The binder covers a patch of a DUF559 domain-containing protein from Alphaproteobacteria where strands, loops and the ends of helices meet. This surface mixes aromatic side chains with charged groups and exposed backbone, and an 86-residue helical minibinder lies across it, mainly through its third and fourth helices.

Target sequence: MPRSPDTSRARRLRQTANAPEAAAWQALRTLRTHGFPVRRQHPIAGYVVDFAIPKAWLVIEIDGGIHDSPEARSADARRQSEIEQRGWHFLRVDTQTALSADHLLAIVTEHLGL

Starting binder sequence: MSDEELFEKKLRDMREFKRTEPGRRLHRKLRRKVKAGEMTASDGAMLMWRVANASPLSEEEAEQLMEFFVRERERMLREIERVLLE

Modelled complex:
Amino acid sequence: MPRSPDTSRARRLRQTANAPEAAAWQALRTLRTHGFPVRRQHPIAGYVVDFAIPKAWLVIEIDGGIHDSPEARSADARRQSEIEQRGWHFLRVDTQTALSADHLLAIVTEHLGL
Amino acid sequence: MSDEELFEKKLRDMREFKRTEPGRRLHRKLRRKVKAGEMTASDGAMLMWRVANASPLSEEEAEQLMEFFVRERERMLREIERVLLE
Repeated sequence: MPRSPDTSRARRLRQTANAPEAAAWQALRTLRTHGFPVRRQHPIAGYVVDFAIPKAWLVIEIDGGIHDSPEARSADARRQSEIEQRGWHFLRVDTQTALSADHLLAIVTEHLGL
Repeated sequence: MSDEELFEKKLRDMREFKRTEPGRRLHRKLRRKVKAGEMTASDGAMLMWRVANASPLSEEEAEQLMEFFVRERERMLREIERVLLE
């Protein structure tokens, strides 16, 4: 796969803008050693979800609280409903939880029996 | 294994999990929350189902069951809920 031409500055800015997602990934990827491979940016039903644990039918999404309009909230509810109709359970976490590995893993492992 | 056979096996596995010490603790906790209105019976049942089955399932088996669930949602939920409520 050809790599996008990035400067160090552009890469740092991109990484900072995704800090909650990157922190959550670092925590969630440790679940592989417990038998639960985690998929990042996983396609489901024509959407892309932040994280998926297919063995558990679990989607984990970071809720940044940016759905301020009724239209945005309705579209998000429809998206979640479509994904759940495919069998997935939706677990939404706020950005503070996503940034705390211990808190995030405590919530997620409760759904995995770890 | 057929979809039906896999589902029936995992229902048995869920019942066996319910007999273990961790399974009894989770079962009591979820029944209490459902009775208190803090979660629905469907949500509680699916949580216990995941805890009992997700670790031993392969990804292929999990996908097979998910495709079956999409086709048989109401029936499968009813049967999984029955295990929670027994």

All structures and effects of mutations described here are inferred by computation, not measured. Each design is made from, and compared with, the baseline, meaning the best design so far, which is initially the starting binder. Mutations are always in the binder.

## Design 1: Met66 and Val70

Two mutations fall in helix 4, Met66 to Ile and Val70 to Glu. Met66 rests against the target's Trp57 and Trp88, and Val70 against its Arg86. The design scores far below the baseline. No reliable binding arrangement emerges. Branched isoleucine may fit the tryptophans less well than flexible methionine, but its effect cannot be separated from that of the new charge.

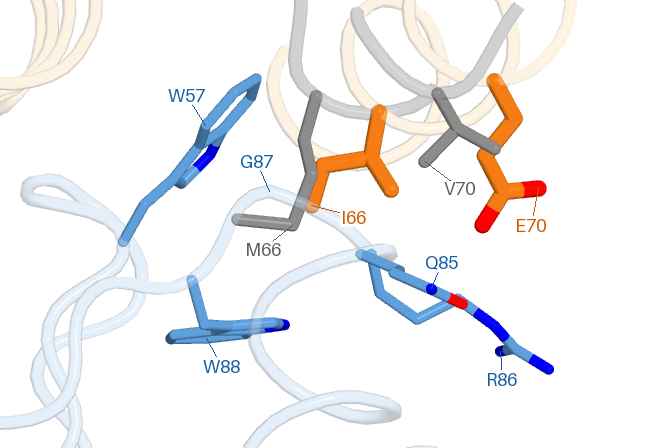
Met66 to Ile and Val70 to Glu beside target Trp57, Arg86 and Trp88, with old side chains in gray, new ones in orange and target residues in blue. Throughout, dashed lines are the polar contacts of just the one model drawn; the discussion ignores those that don't recur across predictions.

## Design 2: Ala54 and Leu65

Ala54 to Tyr, in helix 3, is combined with Leu65 to Gln, in helix 4. The alanine touches target Phe36 and Ala56, and the leucine touches target Trp57. Predicted affinity is much lower, and the binder's placement becomes uncertain. Tyrosine may crowd the space left for a methyl group, while glutamine makes a nonpolar contact polar. Either could be responsible.

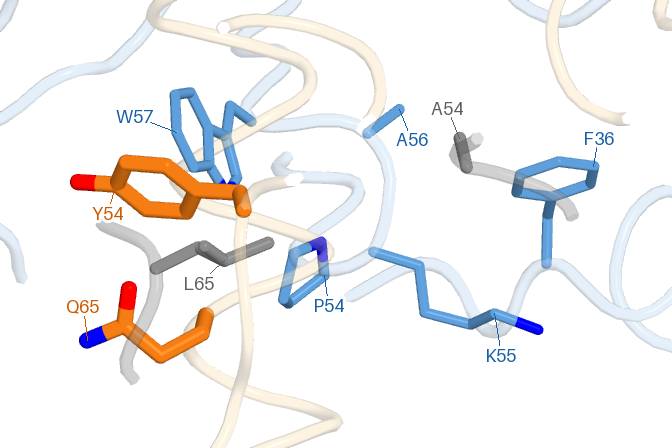
Ala54 to Tyr and Leu65 to Gln, laid onto the baseline pose near target Phe36, Ala56 and Trp57.

## Design 3: Ala54

Ala54 to Met is the only mutation, at the contact with target Phe36 and Ala56. This design is expected to be a far weaker binder, and no dependable complex is predicted. Since methionine is both nonpolar and flexible, the likely difficulty is its size.

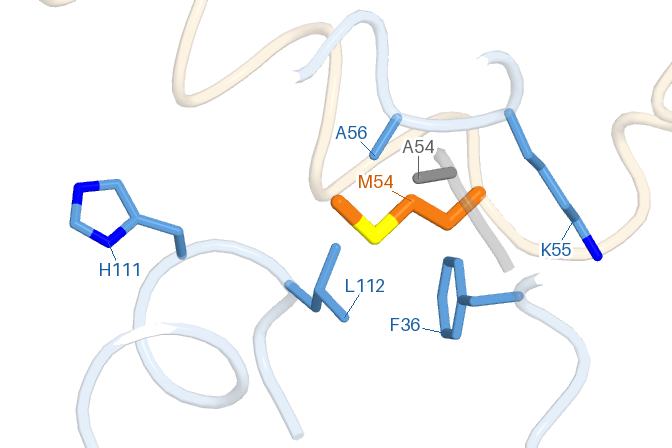
Ala54 to Met beside target Phe36, Lys55 and Ala56.

## Design 4: Ala54 and Phe69

Ala54 to Phe accompanies Phe69 to Met. Ala54 faces target Phe36 and Ala56, while Phe69, in helix 4, lies on target Trp57 and Gly87. The pair ranks far lower than the baseline and yields no trustworthy pose. Crowding at position 54 would agree with design 3, although losing the ring at position 69 may also matter.

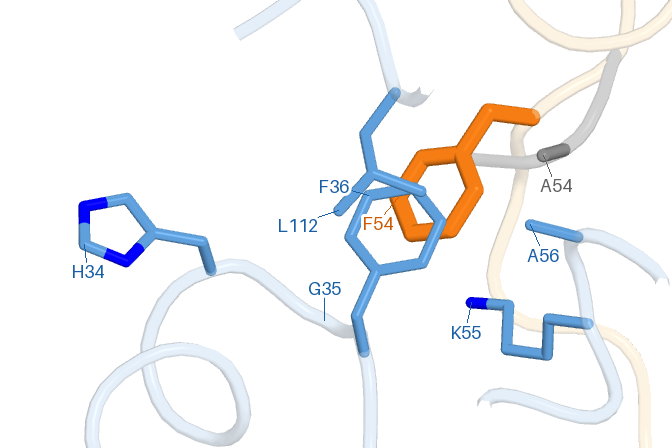
Ala54 to Phe, laid onto the baseline pose near target Phe36, Lys55 and Ala56.

## Design 5: Ala54 and Arg73

The mutations are Ala54 to Thr, next to target Phe36 and Ala56, and Arg73 to His. From helix 4, Arg73 hydrogen-bonds to the backbone of target Glu84. Together they are expected to reduce affinity sharply, and the new contacts cannot be read with confidence. Threonine adds a branch in a seemingly tight space, and histidine may be too short to reach the backbone.

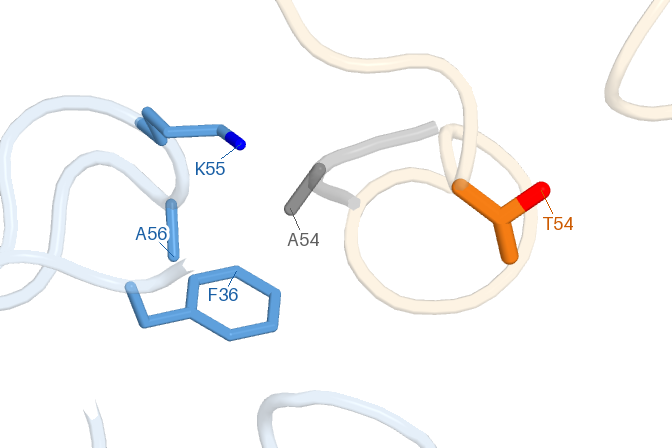
Ala54 to Thr, laid onto the baseline pose near target Phe36, Lys55 and Ala56.

## Design 6: Pro56

Pro56 to Ser alters a residue at the end of helix 3 that has no consistent contact with the target. The design scores above the baseline and replaces it. Serine makes no consistent contact either, so the interface does not explain the gain. Removing proline's constraint on the backbone may let neighboring residues settle more favorably.

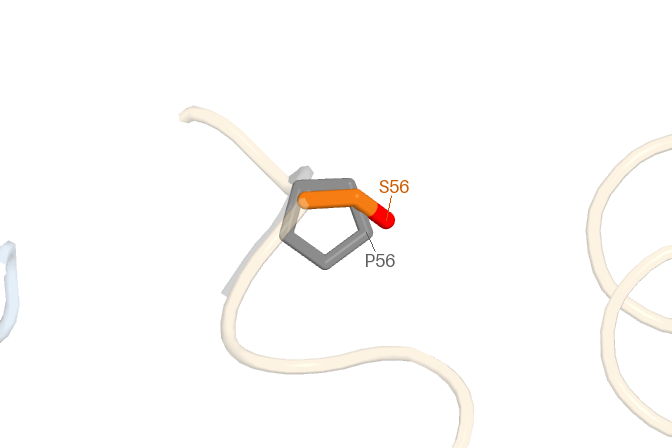
Pro56 to Ser, with no target residue close enough to be drawn.

## Design 7: Val51 and Ser55

Val51 to Ile and Ser55 to Pro both lie in helix 3, where the valine touches target Gly113 and the serine touches target Phe36. Predicted affinity is higher, and both mutations join Ser56 in the baseline. Each new residue keeps the same partner, while the binder's Arg50 loses its contact with target Leu58 and its hydrogen bond to target His111. The extra nonpolar surface of isoleucine, or the proline ring against an aromatic side chain, may outweigh those losses; neither mutation is tested alone.

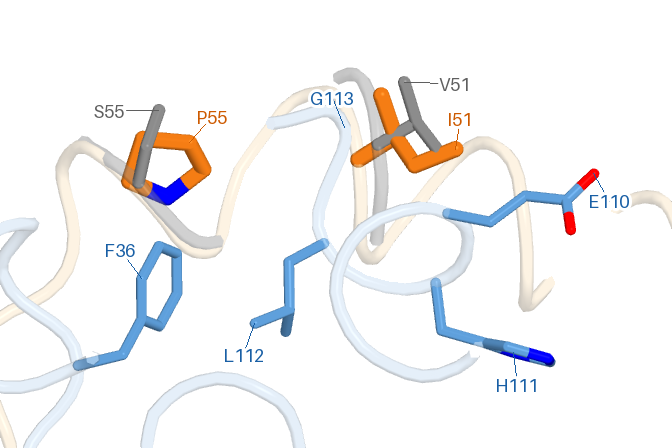
Val51 to Ile and Ser55 to Pro beside target Phe36, His111 and Gly113.

## Design 8: Trp49 and Met66

Trp49 to Phe, in helix 3, is paired with Met66 to Arg. Trp49 has no regular partner on the target, whereas Met66 now touches target Trp57, Gly87 and Trp88. The design ranks much lower. The binder adopts a different pose, with Phe49 against target Asp102, Leu105 and Ala106, and Arg66 out of steady contact. Trp49 might support the binder's own fold, but this pair cannot show which mutation causes the shift.

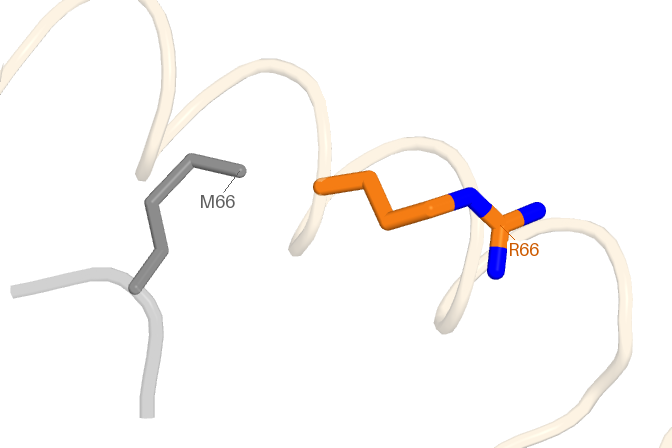
Met66 to Arg, with the old binder laid onto the new pose and no target residue close enough to be drawn.

## Design 9: Leu57

Leu57 to Met changes the binder's loop between helices 3 and 4, where Leu57 makes a backbone hydrogen bond with target Lys55. The mutation is expected to reduce affinity greatly, and the binder has no well-defined placement. A backbone bond does not in itself require leucine, so the contacts offer no direct explanation. The branched side chain may hold the loop in shape.

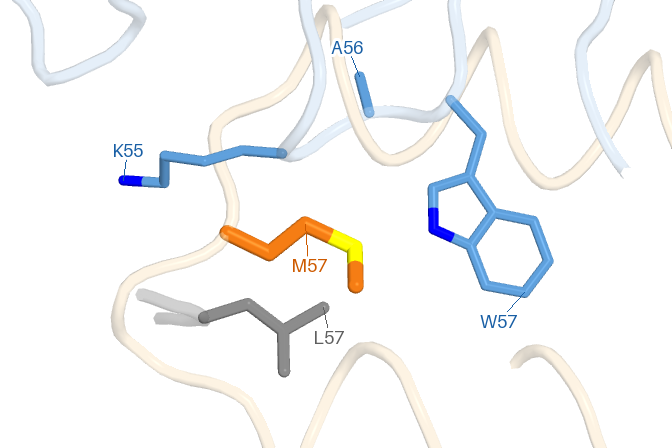
Leu57 to Met, laid onto the baseline pose near target Lys55, Ala56 and Trp57.

## Design 10: Glu59 and Leu65

Helix 4 receives Glu59 to Asp and Leu65 to Trp. Glu59 forms a salt bridge with target Arg39 and leans on target Lys55, while Leu65 touches target Trp57. The result scores well below the baseline. Asp59 loses the salt bridge and only grazes Lys55. Trp65 still meets target Trp57, but the binder's Met46 and Phe69 leave that ring as its Arg50 and Leu57 come into contact. Aspartate is probably too short, and the bulky tryptophan may displace its neighbors.

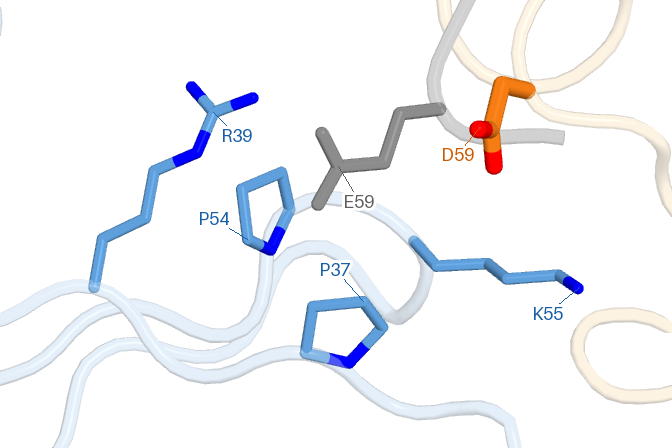
Glu59 to Asp beside target Arg39 and Lys55.

## Design 11: Phe69 and Arg73

Phe69 to Met is combined with Arg73 to Glu. In this baseline, Phe69 touches target Trp57, Arg86 and Gly87, and Arg73 lies against target Gln85 and hydrogen-bonds to the backbones of Glu84 and Gln85. A much weaker binder is expected. Met69 retains only Trp57, which the binder's Trp49 now also touches, and Glu73 has no lasting contact. Glutamate cannot donate hydrogen bonds to backbone carbonyls as arginine can, which plausibly compounds the reduced packing at position 69.

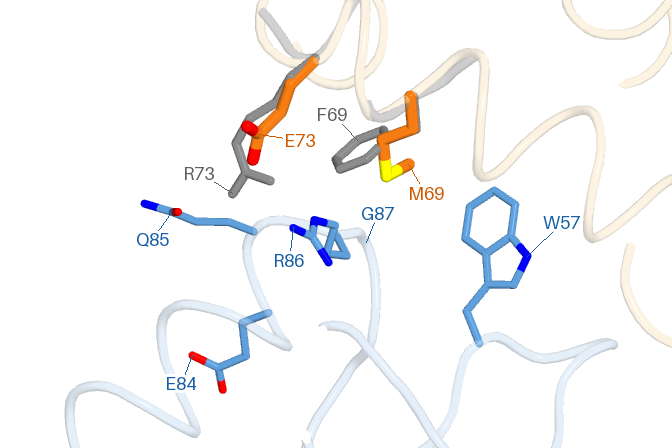
Phe69 to Met and Arg73 to Glu near target Trp57, Glu84, Gln85, Arg86 and Gly87.

## Design 12: Lys29 and Met66

Lys29 to Glu, in helix 2, comes with Met66 to Arg. Lys29 forms a salt bridge with target Glu110, and Met66 touches target Trp57, Gly87 and Trp88. The pair is expected to enhance affinity, and both mutations enter the baseline.

Glu29 has no steady target contact. Arg66 keeps methionine's partners and also touches target Arg86, hydrogen-bonding to its backbone, while the binder's Phe69 loses contact with that residue. Arginine's long chain can lie along aromatic rings and still deliver a hydrogen bond, which may explain the gain, though Glu29 could contribute. Because Arg66 is accommodated here, the result of design 8 may stem from Phe49 or from that particular combination.

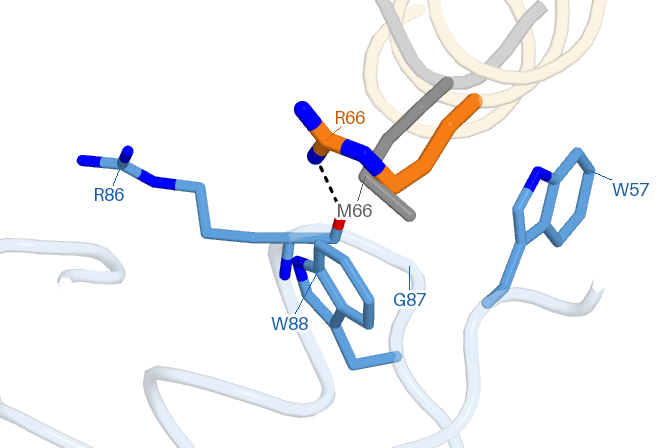
Met66 to Arg beside target Trp57, Arg86, Gly87 and Trp88.

## Design 13: Val83

Val83 to Tyr lies near the end of helix 4, where valine has no regular contact with the target. Predicted affinity is essentially unchanged, and the baseline keeps Val83. Tyrosine likewise stays clear of the target, although the binder's Glu59 gains a contact with target Pro54. The position is probably too remote for the added ring to matter.

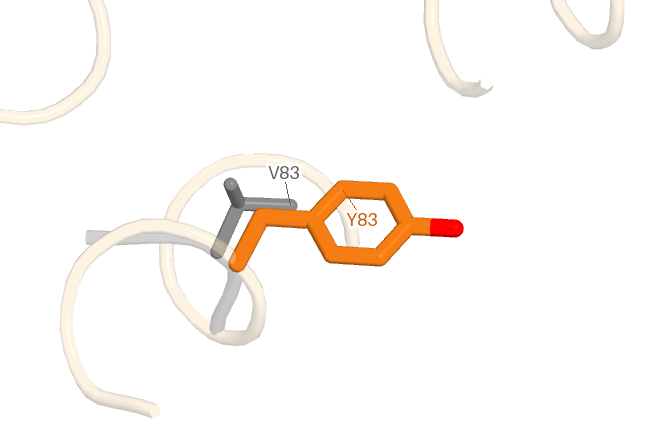
Val83 to Tyr, with no target residue close enough to be drawn.

## Design 14: Leu65 and Arg73

Leu65 to Met and Arg73 to Ile replace a contact with target Trp57 and the hydrogen bonds to the target backbone at Glu84 and Gln85, respectively. This design ranks far lower. The pose changes, and neither new residue holds a contact with the target. Isoleucine's side chain cannot hydrogen-bond, so the helix may lose an anchor, though Met65 could share the responsibility.

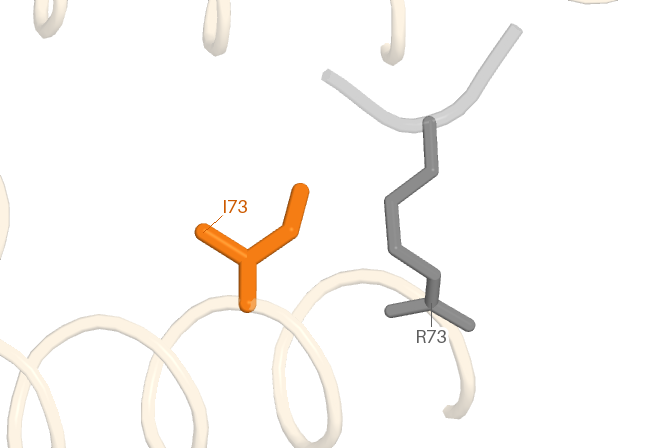
Arg73 to Ile, with the old binder laid onto the new pose and no target residue close enough to be drawn.

## Design 15: Arg50 and Arg66

The mutations are Arg50 to Ala and Arg66 to Ile. Arg50 reaches from helix 3 to target Ala56 and His89, while Arg66 spans target Trp57 and Arg86 through Trp88. Predicted affinity is far lower, with no convincing arrangement of the complex. Both replacements shorten a side chain that covers target surface. Ile66 also appears in design 1, with a similar outcome, but in neither case alone.

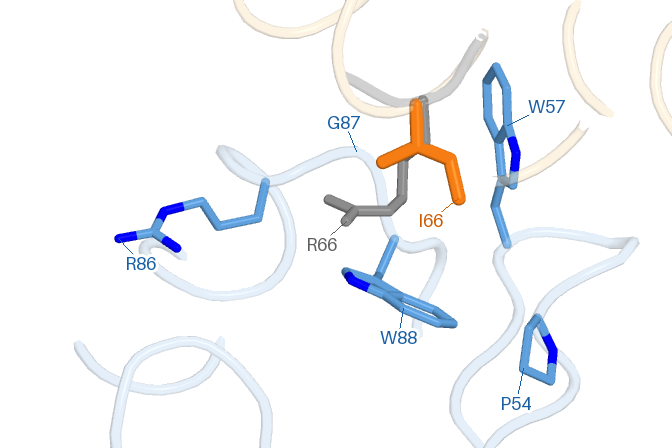
Arg66 to Ile, laid onto the baseline pose near target Trp57, Arg86, Gly87 and Trp88.

## Design 16: Leu57 and Phe69

Leu57 to Met is joined by Phe69 to Met. The loop leucine bonds through its backbone to target Lys55, and the phenylalanine covers target Trp57 and Gly87. The design scores far below the baseline. The binder sits differently, with neither methionine in consistent contact. Met57 alone is strongly unfavorable in design 9, so it may be sufficient to explain this result.

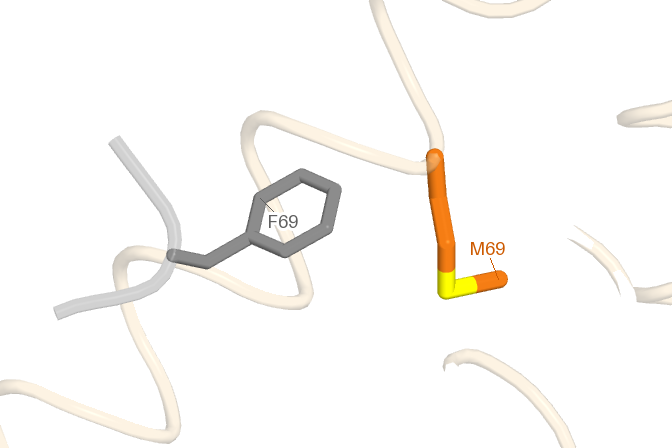
Phe69 to Met, with the old binder laid onto the new pose and no target residue close enough to be drawn.

## Design 17: Ala54

Ala54 to Val is a single mutation at the contact with target Phe36 and Ala56. It is expected to reduce affinity substantially. Valine keeps both partners and adds target Lys55, but the binder's Pro55 loses target Phe36 and its Arg66 no longer packs against target Arg86. Even this modest enlargement seems to push the surfaces out of register, consistent with every other replacement of Ala54.

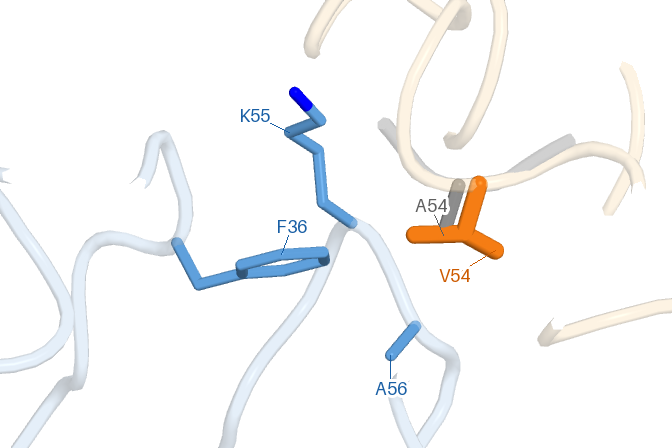
Ala54 to Val beside target Phe36, Lys55 and Ala56.

## What the target asks of a binder

The best design overall is design 12, which ranks far higher than the starting binder and has a confidently predicted interface. It carries Lys29 to Glu, Val51 to Ile, Ser55 to Pro, Pro56 to Ser and Met66 to Arg.

Final binder sequence: MSDEELFEKKLRDMREFKRTEPGRRLHRELRRKVKAGEMTASDGAMLMWRIANAPSLSEEEAEQLREFFVRERERMLREIERVLLE

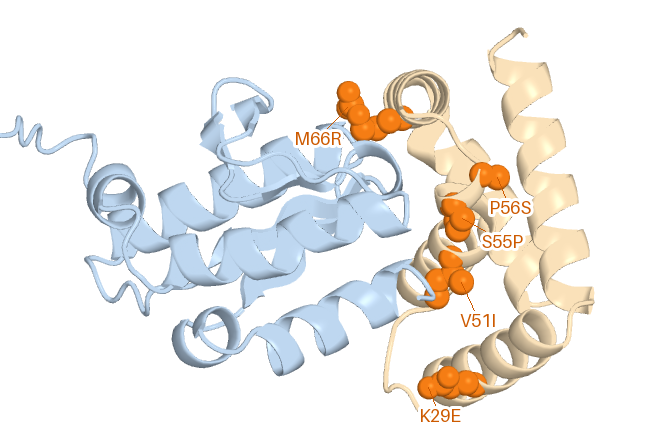
The final complex, with the target in pale blue, the binder in pale orange and side chains that differ from the start as orange spheres.

The predictions favor a binder that surrounds target Trp57, using Met46, Leu65, Phe69 and the long chain of Arg66. Polar side chains with sufficient reach border this cluster: Glu59 pairs with target Arg39, and Arg66 and Arg73 bond to the target backbone from Glu84 to Arg86. Designs that shorten these residues, or replace Leu65 or Phe69, all rank much lower, although each carries a second mutation.

Along helix 3, the favored arrangement places a very small side chain, Ala54, against target Phe36 and Ala56, with Pro55 beside it and Ser56 following. Arg50 reaches target His89, and nonpolar Leu47 and Ile51 cover the target from His111 to Gly113. The salt bridge to target Glu110 appears dispensable. The clearest changes to avoid, supported by single mutations, are enlarging Ala54 and replacing the loop residue Leu57 with methionine.